The binder covers a loop-rich surface of a bacterial thioredoxin domain protein, where an exposed tryptophan and other nonpolar side chains lie among acidic residues.

Target sequence: MDELKGAAGADEVCVAVLCAAWCRTCDAYAPVLDAVAAEFPGLARRWIDIEDEADLVGDLDVETFPTVLVFDRAAVRFCGPLTPQPETLRRVLRAALDDPRPARALAPEVAELAGRLRDEVFA

Starting minibinder, 71 residues: QTFRYRPATVRVTIDGREEERTIRYIMDPTEPNPRVVGYEFFESRRYYVVRLAVQLNAGIEYSHGGIERPR

Backbone model:
């Protein structure tokens, strides 16, 4: 009944992963996202293929994969590439939930993507 | 940050011309001496793609590719 108390704030947050179909690391990462995100009840997830959803991605240059974006209705809490281990994503999500402050030094294209995602995810 | 960006210089052919490009990749910061030993270059629908082969002490691993968007 009170299991959601341990995941405080996760229902206010989305994790988006930017990937590409030609990237073999991305094939292996999709189940990592599913497994790790399930540990945070209420956390929204968004898998983004940069080829199929180019209008959503906009002018953002994605240099490596996976690239992970963690955001809420007001701010981007994290954006950056991760190595594909589950422990890395788990640590990033835990830190982002524990510290809701906006990430520093974001490229404008990240904020623009997050804005478009908020309209989709938190409508 | 969990990772450090590292530069790699590759030779690629874009629009029939050979060019040198610097591609950034990430590697676990605990890896002592990563060294790029090869790469693949190809075009996708919307990107020029570089996939690097990186020599580690334990063997070769493949890193994430570099990406450029067409203008």
């Amino acid at each position: 009944m009170d299991e959601l108390k341990g995941a405080a704030g996760a229902d206010e947050v989305c994790v988006a992963v930017l990937c590409a179909a030609w990237c073999r690391t991305c094939d292996a990462y999709a189940p990592v996202l599913d497994a790790v995100a399930a540990e945070f009840p209420g956390l929204a997830r968004r898998w983004i293929d940069i080829e199929d959803e180019a209008d959503l991605v906009g002018d953002l240059d994605v240099e490596t994969f996976p690239t992970v974006l963690v955001f809420d209705r007001a701010a981007v809490r994290f954006c950056g590439p991760l190595t594909p281990q589950p422990e890395t994503l788990r640590r990033v999500l835990r830190a982002a939930l524990d510290d809701p402050r906006p990430a520093r030094a974001l490229a404008p294209e990240v904020a623009e993507l997050a804005g478009r995602l908020r309209d989709e995810v938190f409508a | 940050q969990t990772f450090r960006y590292r530069p790699a210089t590759v030779r690629v052919t874009i629009d029939g011309r050979e060019e040198e490009r610097t591609i950034r990749y990430i590697m676990d910061p605990t890896e002592p001496n990563p060294r790029v030993v090869g790469y693949e270059f190809f075009e996708s629908r919307r990107y020029y793609v570089v996939r690097l082969a990186v020599q580690l002490n334990a063997g070769i691993e493949y890193s994430h590719g570099g990406i450029e968007r067409p203008r």

All structures here are generated by a model, and every effect on binding is predicted from them rather than measured.

## Round 1: M27V

Q: How does M27V, in the binder's second strand, compare with the starting design?

A: It scores above the start and becomes the running best. Methionine makes no steady contact with the target, and valine only grazes the target's T83, so the contacts explain little. Valine's preference for strands may contribute.

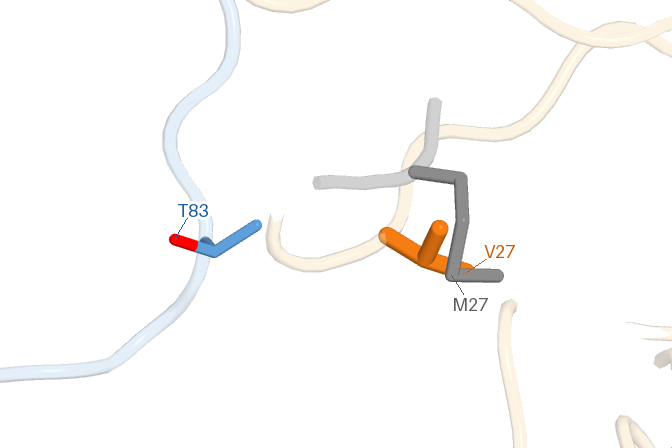
M27V beside target T83, with the old side chain gray, the new one orange and the target residue blue. Here and below, any dashes link polar atoms that lie close in one sampled model; the discussion ignores those that don't recur across predictions.

## Round 2: T2L

Q: What does T2L do in the binder's N-terminal loop?

A: It is predicted to improve binding greatly and is carried forward. Threonine has no lasting partner, whereas leucine rests against the target's F78 and V92, probably burying more nonpolar surface. Elsewhere, binder H64 gains a backbone hydrogen bond to target T64, while hydrogen bonds from binder S44 and R45 to target W22 and E51, respectively, are lost.

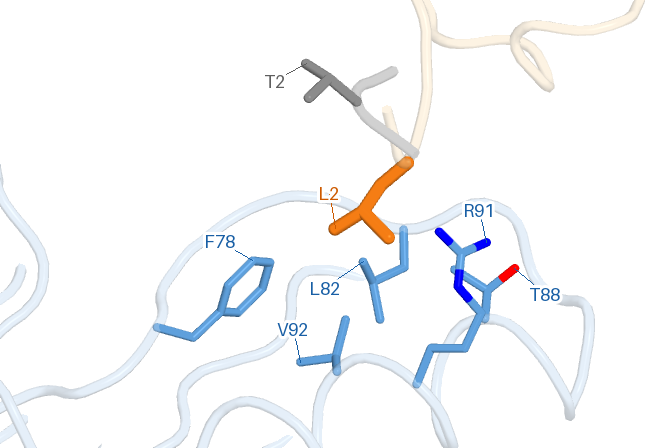
T2L with target F78, L82, T88, R91 and V92.

## Round 3: F42L

Q: How does F42L fare in the binder's third strand?

A: It scores far below the running best and is dropped. Phenylalanine lies against the target's W22, and with leucine the binder cannot be placed reliably. Both are hydrophobic, which suggests that the ring's size and flat face matter.

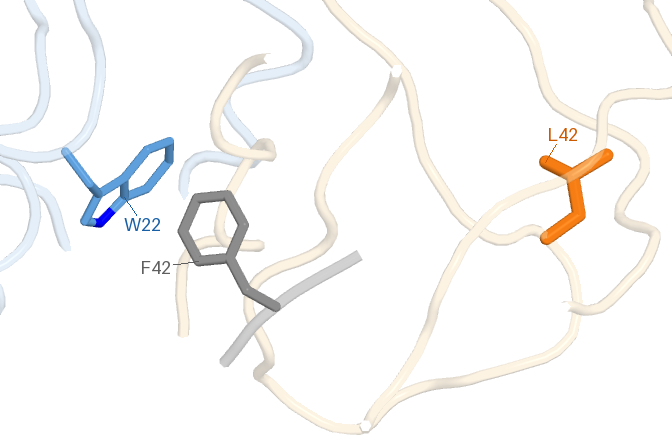
F42L overlaid on the earlier pose, beside target W22.

## Round 4: Y47D

Q: What follows from Y47D in the binder's fourth strand?

A: The calculation strongly disfavors it, so Y47 stays. Tyrosine covers the target's I50 and E51, while the variant has no dependable modelled position. Aspartate probably gives up that packing and brings a negative charge close to E51.

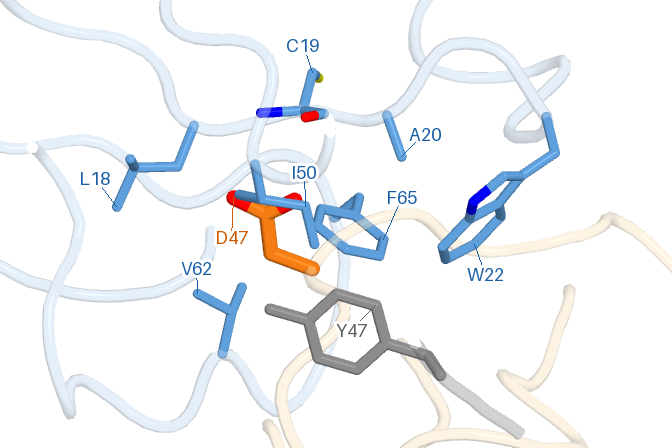
Y47D overlaid on the earlier pose, among target residues including W22, I50, V62 and F65.

## Round 5: R24Y

Q: What is the effect of R24Y in the binder's second strand?

A: The variant is predicted to bind far worse and is set aside. Arginine forms a salt bridge with the target's E63, and with tyrosine the binder's placement is uncertain. Loss of the charge pair is a likely cause.

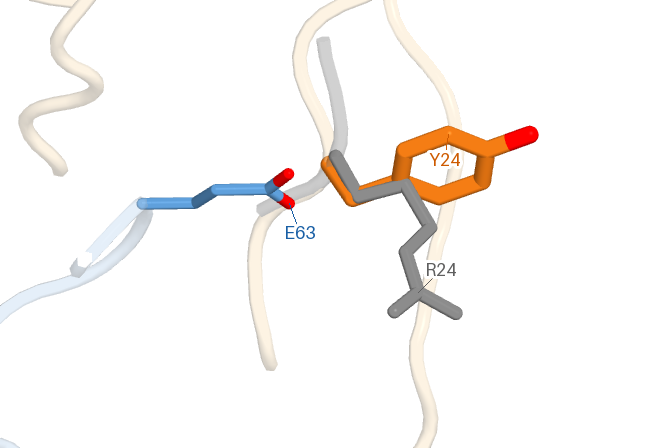
R24Y beside target E63.

## Round 6: G66A

Q: How does G66A, in the binder's fifth strand, compare with the running best?

A: It is predicted to be beneficial and is kept. Glycine only brushes the target's D61, V62 and E63, whereas alanine's methyl group nestles against target W22 and F65, plausibly filling a small nonpolar gap. W22 also gains a hydrogen bond from binder S44 and contact with binder Y47.

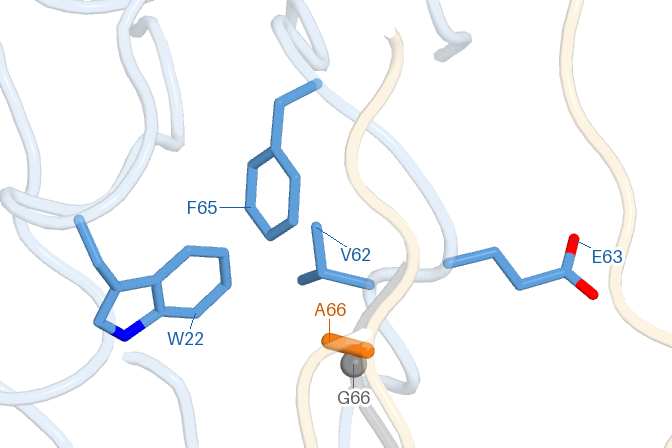
G66A with target W22, V62, E63 and F65.

## Round 7: R45I

Q: What does R45I do in the loop between the binder's third and fourth strands?

A: It is predicted to impair binding severely, and R45 remains. Arginine lies along the target's E51, hydrogen-bonds to its backbone and forms salt bridges with both E51 and D52. Isoleucine's side chain can make none of these polar interactions, which may be why no convincing complex emerges.

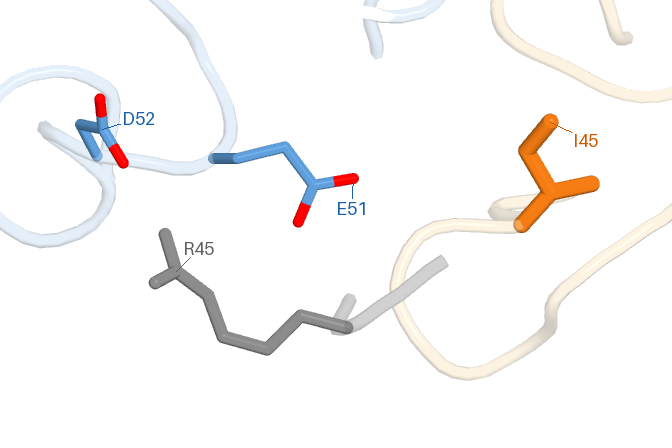
R45I overlaid on the earlier pose, near target E51 and D52.

## Round 8: L2F

Q: What happens with L2F, near the binder's N terminus?

A: It scores below the running best, so leucine stays. Phenylalanine still meets the target's F78 and V92 and also reaches R91, but binder R45 loses its hydrogen bond to the backbone of target E51. The larger ring may shift how the binder sits, offsetting the added contact.

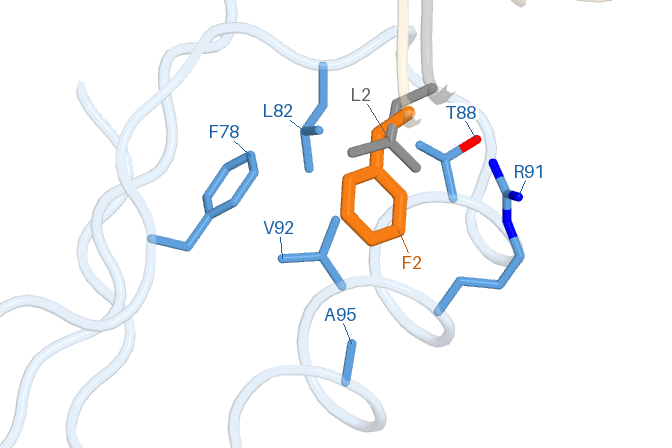
L2F among target residues including F78, R91 and V92.

## Round 9: R45H

Q: How does the binder's loop respond to R45H?

A: The substitution is strongly disfavored by the calculation and is discarded. Histidine only skims the target's E51, without arginine's salt bridges to E51 and D52. Binder H64 and A66 lose interactions with target T64 and W22, respectively, and although binder I26 now touches T64, binder E68 approaches the like-charged target D61. Together with R45I, this suggests a need for a long, positively charged side chain.

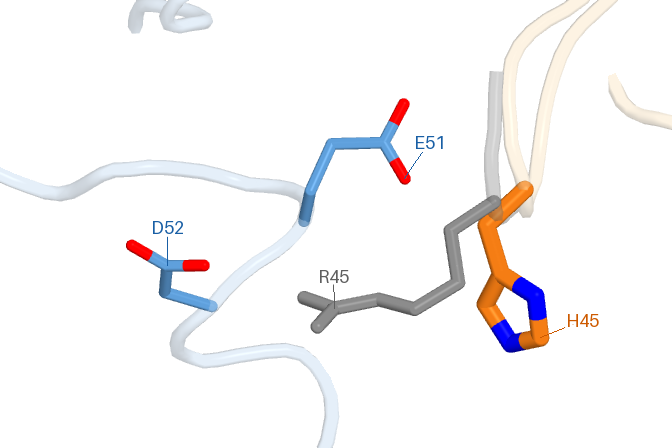
R45H near target E51 and D52.

## Round 10: R24E

Q: What comes of R24E, a charge reversal in the binder's second strand?

A: It scores far below the running best, which stands. The variant has no trustworthy placement, and glutamate would be expected to repel the target's E63, arginine's salt-bridge partner. Since neutral tyrosine also fares poorly, the lost attraction probably matters in itself.

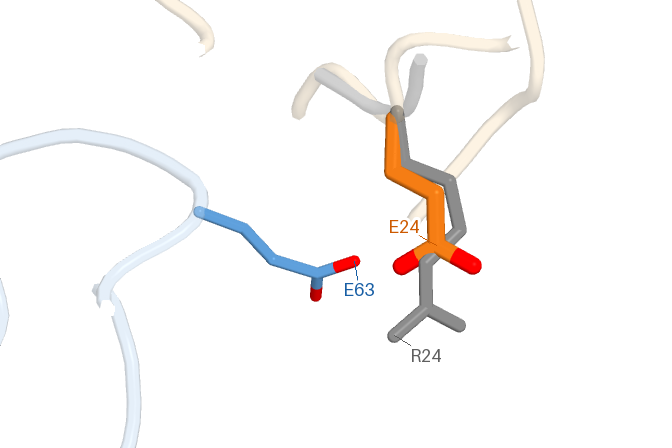
R24E overlaid on the earlier pose, beside target E63.

## Round 11: Y5F

Q: What is the effect of Y5F in the binder's first strand?

A: It is predicted to be neutral, and the running best keeps Y5. Either ring sits against the target's P81, so the hydroxyl appears dispensable. Binder R45 loses its hydrogen bond to the backbone of target E51 at no evident cost, so that loss alone is unlikely to explain the L2F result.

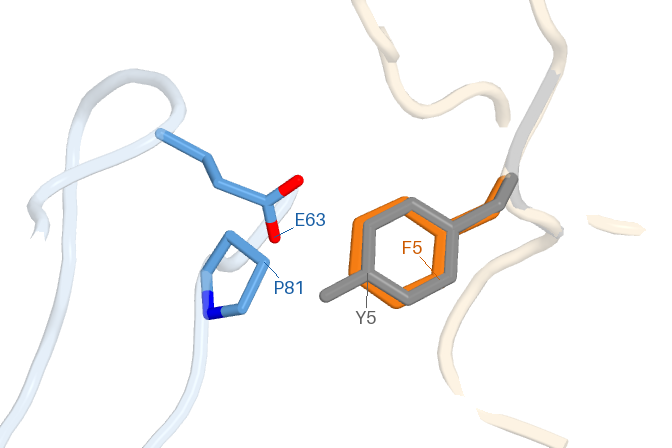
Y5F with target E63 and P81.

## Round 12: R46N

Q: How does R46N fare, in the loop just before the binder's fourth strand?

A: It scores about level with the running best and is not adopted. Both residues make a backbone hydrogen bond to the target's E51, and asparagine trades arginine's packing against E51 and A54 for another hydrogen bond to E51. That bond may help offset two further losses: binder R45's salt bridge to E51 and binder A66's contact with target W22.

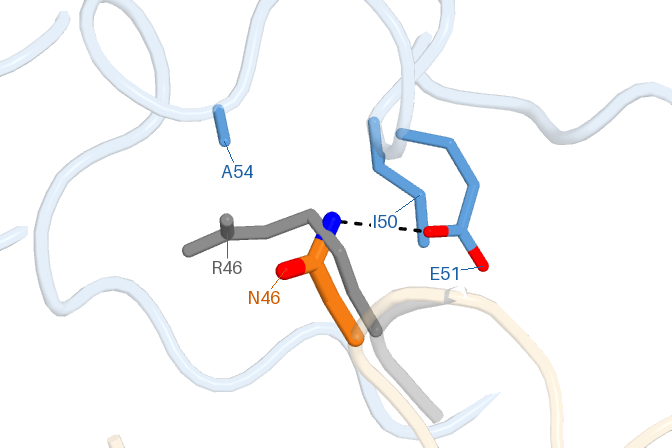
R46N with target I50, E51 and A54.

## Round 13: R24Y

Q: What does the second-strand substitution R24Y do now that the binder carries A66?

A: Once more it is predicted to be highly deleterious, and R24 is retained. Tyrosine cannot reproduce the salt bridge to the target's E63, and the modelled complex is again unreliable. The packing added by A66 apparently does not compensate.

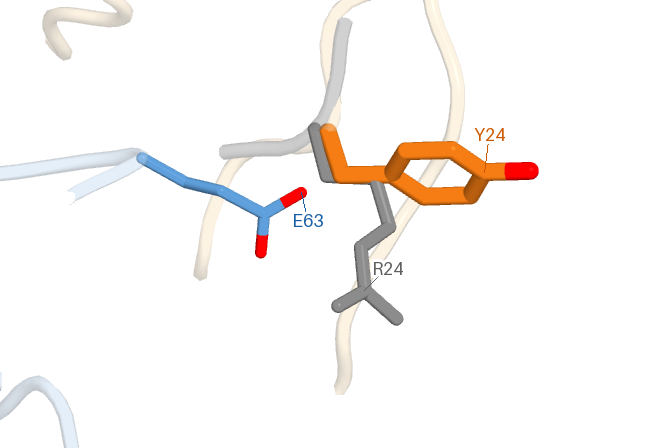
R24Y overlaid on the earlier pose, beside target E63.

## Round 14: V49Q

Q: What follows from V49Q in the binder's fourth strand?

A: The variant is predicted to bind much worse, so valine stays. Glutamine, like valine, touches the target's W22, but binder F42 and Y47 both lose contact with that ring. The longer, polar side chain seems to disturb the nonpolar cluster, and a new backbone hydrogen bond between binder H64 and target F65 does not make up for it.

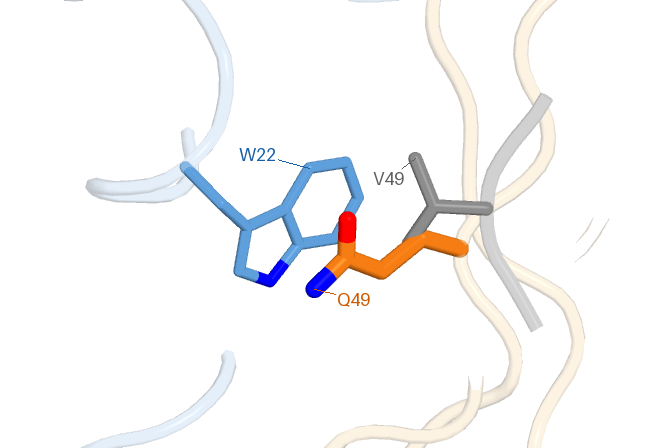
V49Q beside target W22.

## Round 15: R46E

Q: How does the binder loop substitution R46E compare with the running best?

A: It scores far below it and is rejected. Arginine contacts the target's E51 and A54, whereas the glutamate variant finds no well-defined position. Because neutral asparagine is tolerated, the likelier cause is repulsion from target E51 and D52 rather than the missing positive charge.

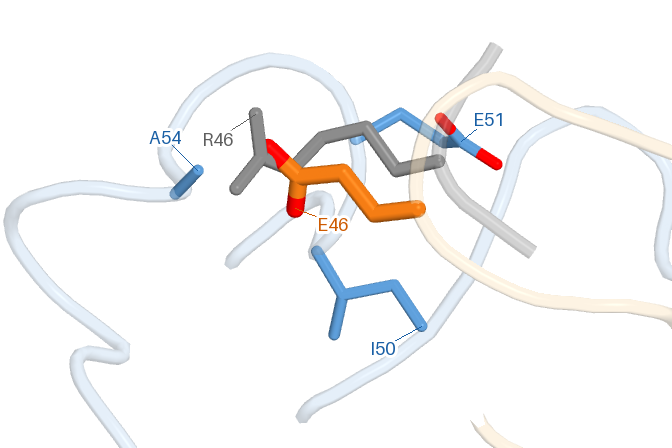
R46E overlaid on the earlier pose, with target I50, E51 and A54.

## Round 16: F3K

Q: What does F3K do in the binder's N-terminal loop?

A: It is predicted to impair binding greatly, and F3 is kept. Phenylalanine rests on the target's P81, and with lysine the binder's position becomes uncertain. A flexible, charged chain is probably a poor replacement for an aromatic face against proline.

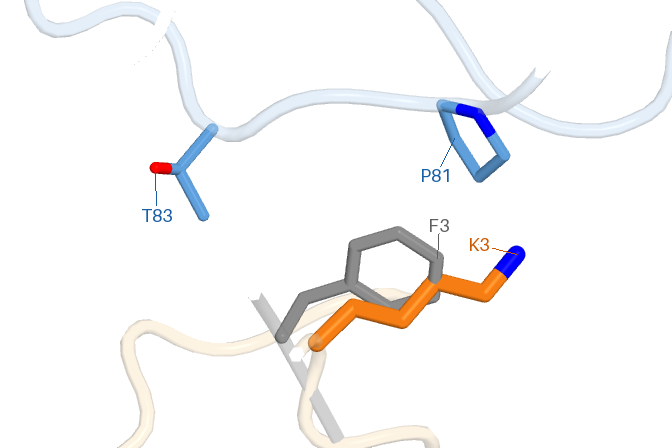
F3K overlaid on the earlier pose, near target P81 and T83.

## What the target wants

The best design overall carries T2L, M27V and G66A. It is predicted to bind far better than the start, and its interface is modelled with confidence.

Final sequence: QLFRYRPATVRVTIDGREEERTIRYIVDPTEPNPRVVGYEFFESRRYYVVRLAVQLNAGIEYSHGAIERPR

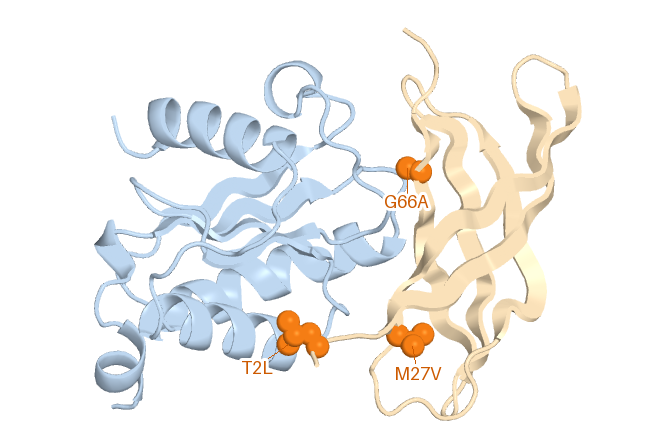
The final complex, with the target pale blue, the binder pale orange and the side chains that differ from the start as orange spheres.

The predictions favor a close nonpolar enclosure of the target's W22: aromatic rings at binder positions 42 and 47, valine at 49 and alanine at 66, which also meets target F65. Binder S44 and H64 add contacts there, though neither is varied.

Along the target's F78, P81 and V92, the predictions favor hydrophobic partners: leucine over threonine or phenylalanine at binder position 2, phenylalanine at 3, and either tyrosine or phenylalanine at 5. Binder I26, also unvaried, covers target P81 to T83, and valine is preferred to methionine beside it at 27.

At the target's acidic residues, the predictions favor arginine at binder position 24, facing E63, and at 45, facing E51 and D52. Binder position 46 accepts arginine or asparagine. The changes to avoid in the binder are acidic residues at 24, 46 or 47, loss of either salt-bridging arginine, loss of the rings at 3 or 42, and a longer polar side chain at 49.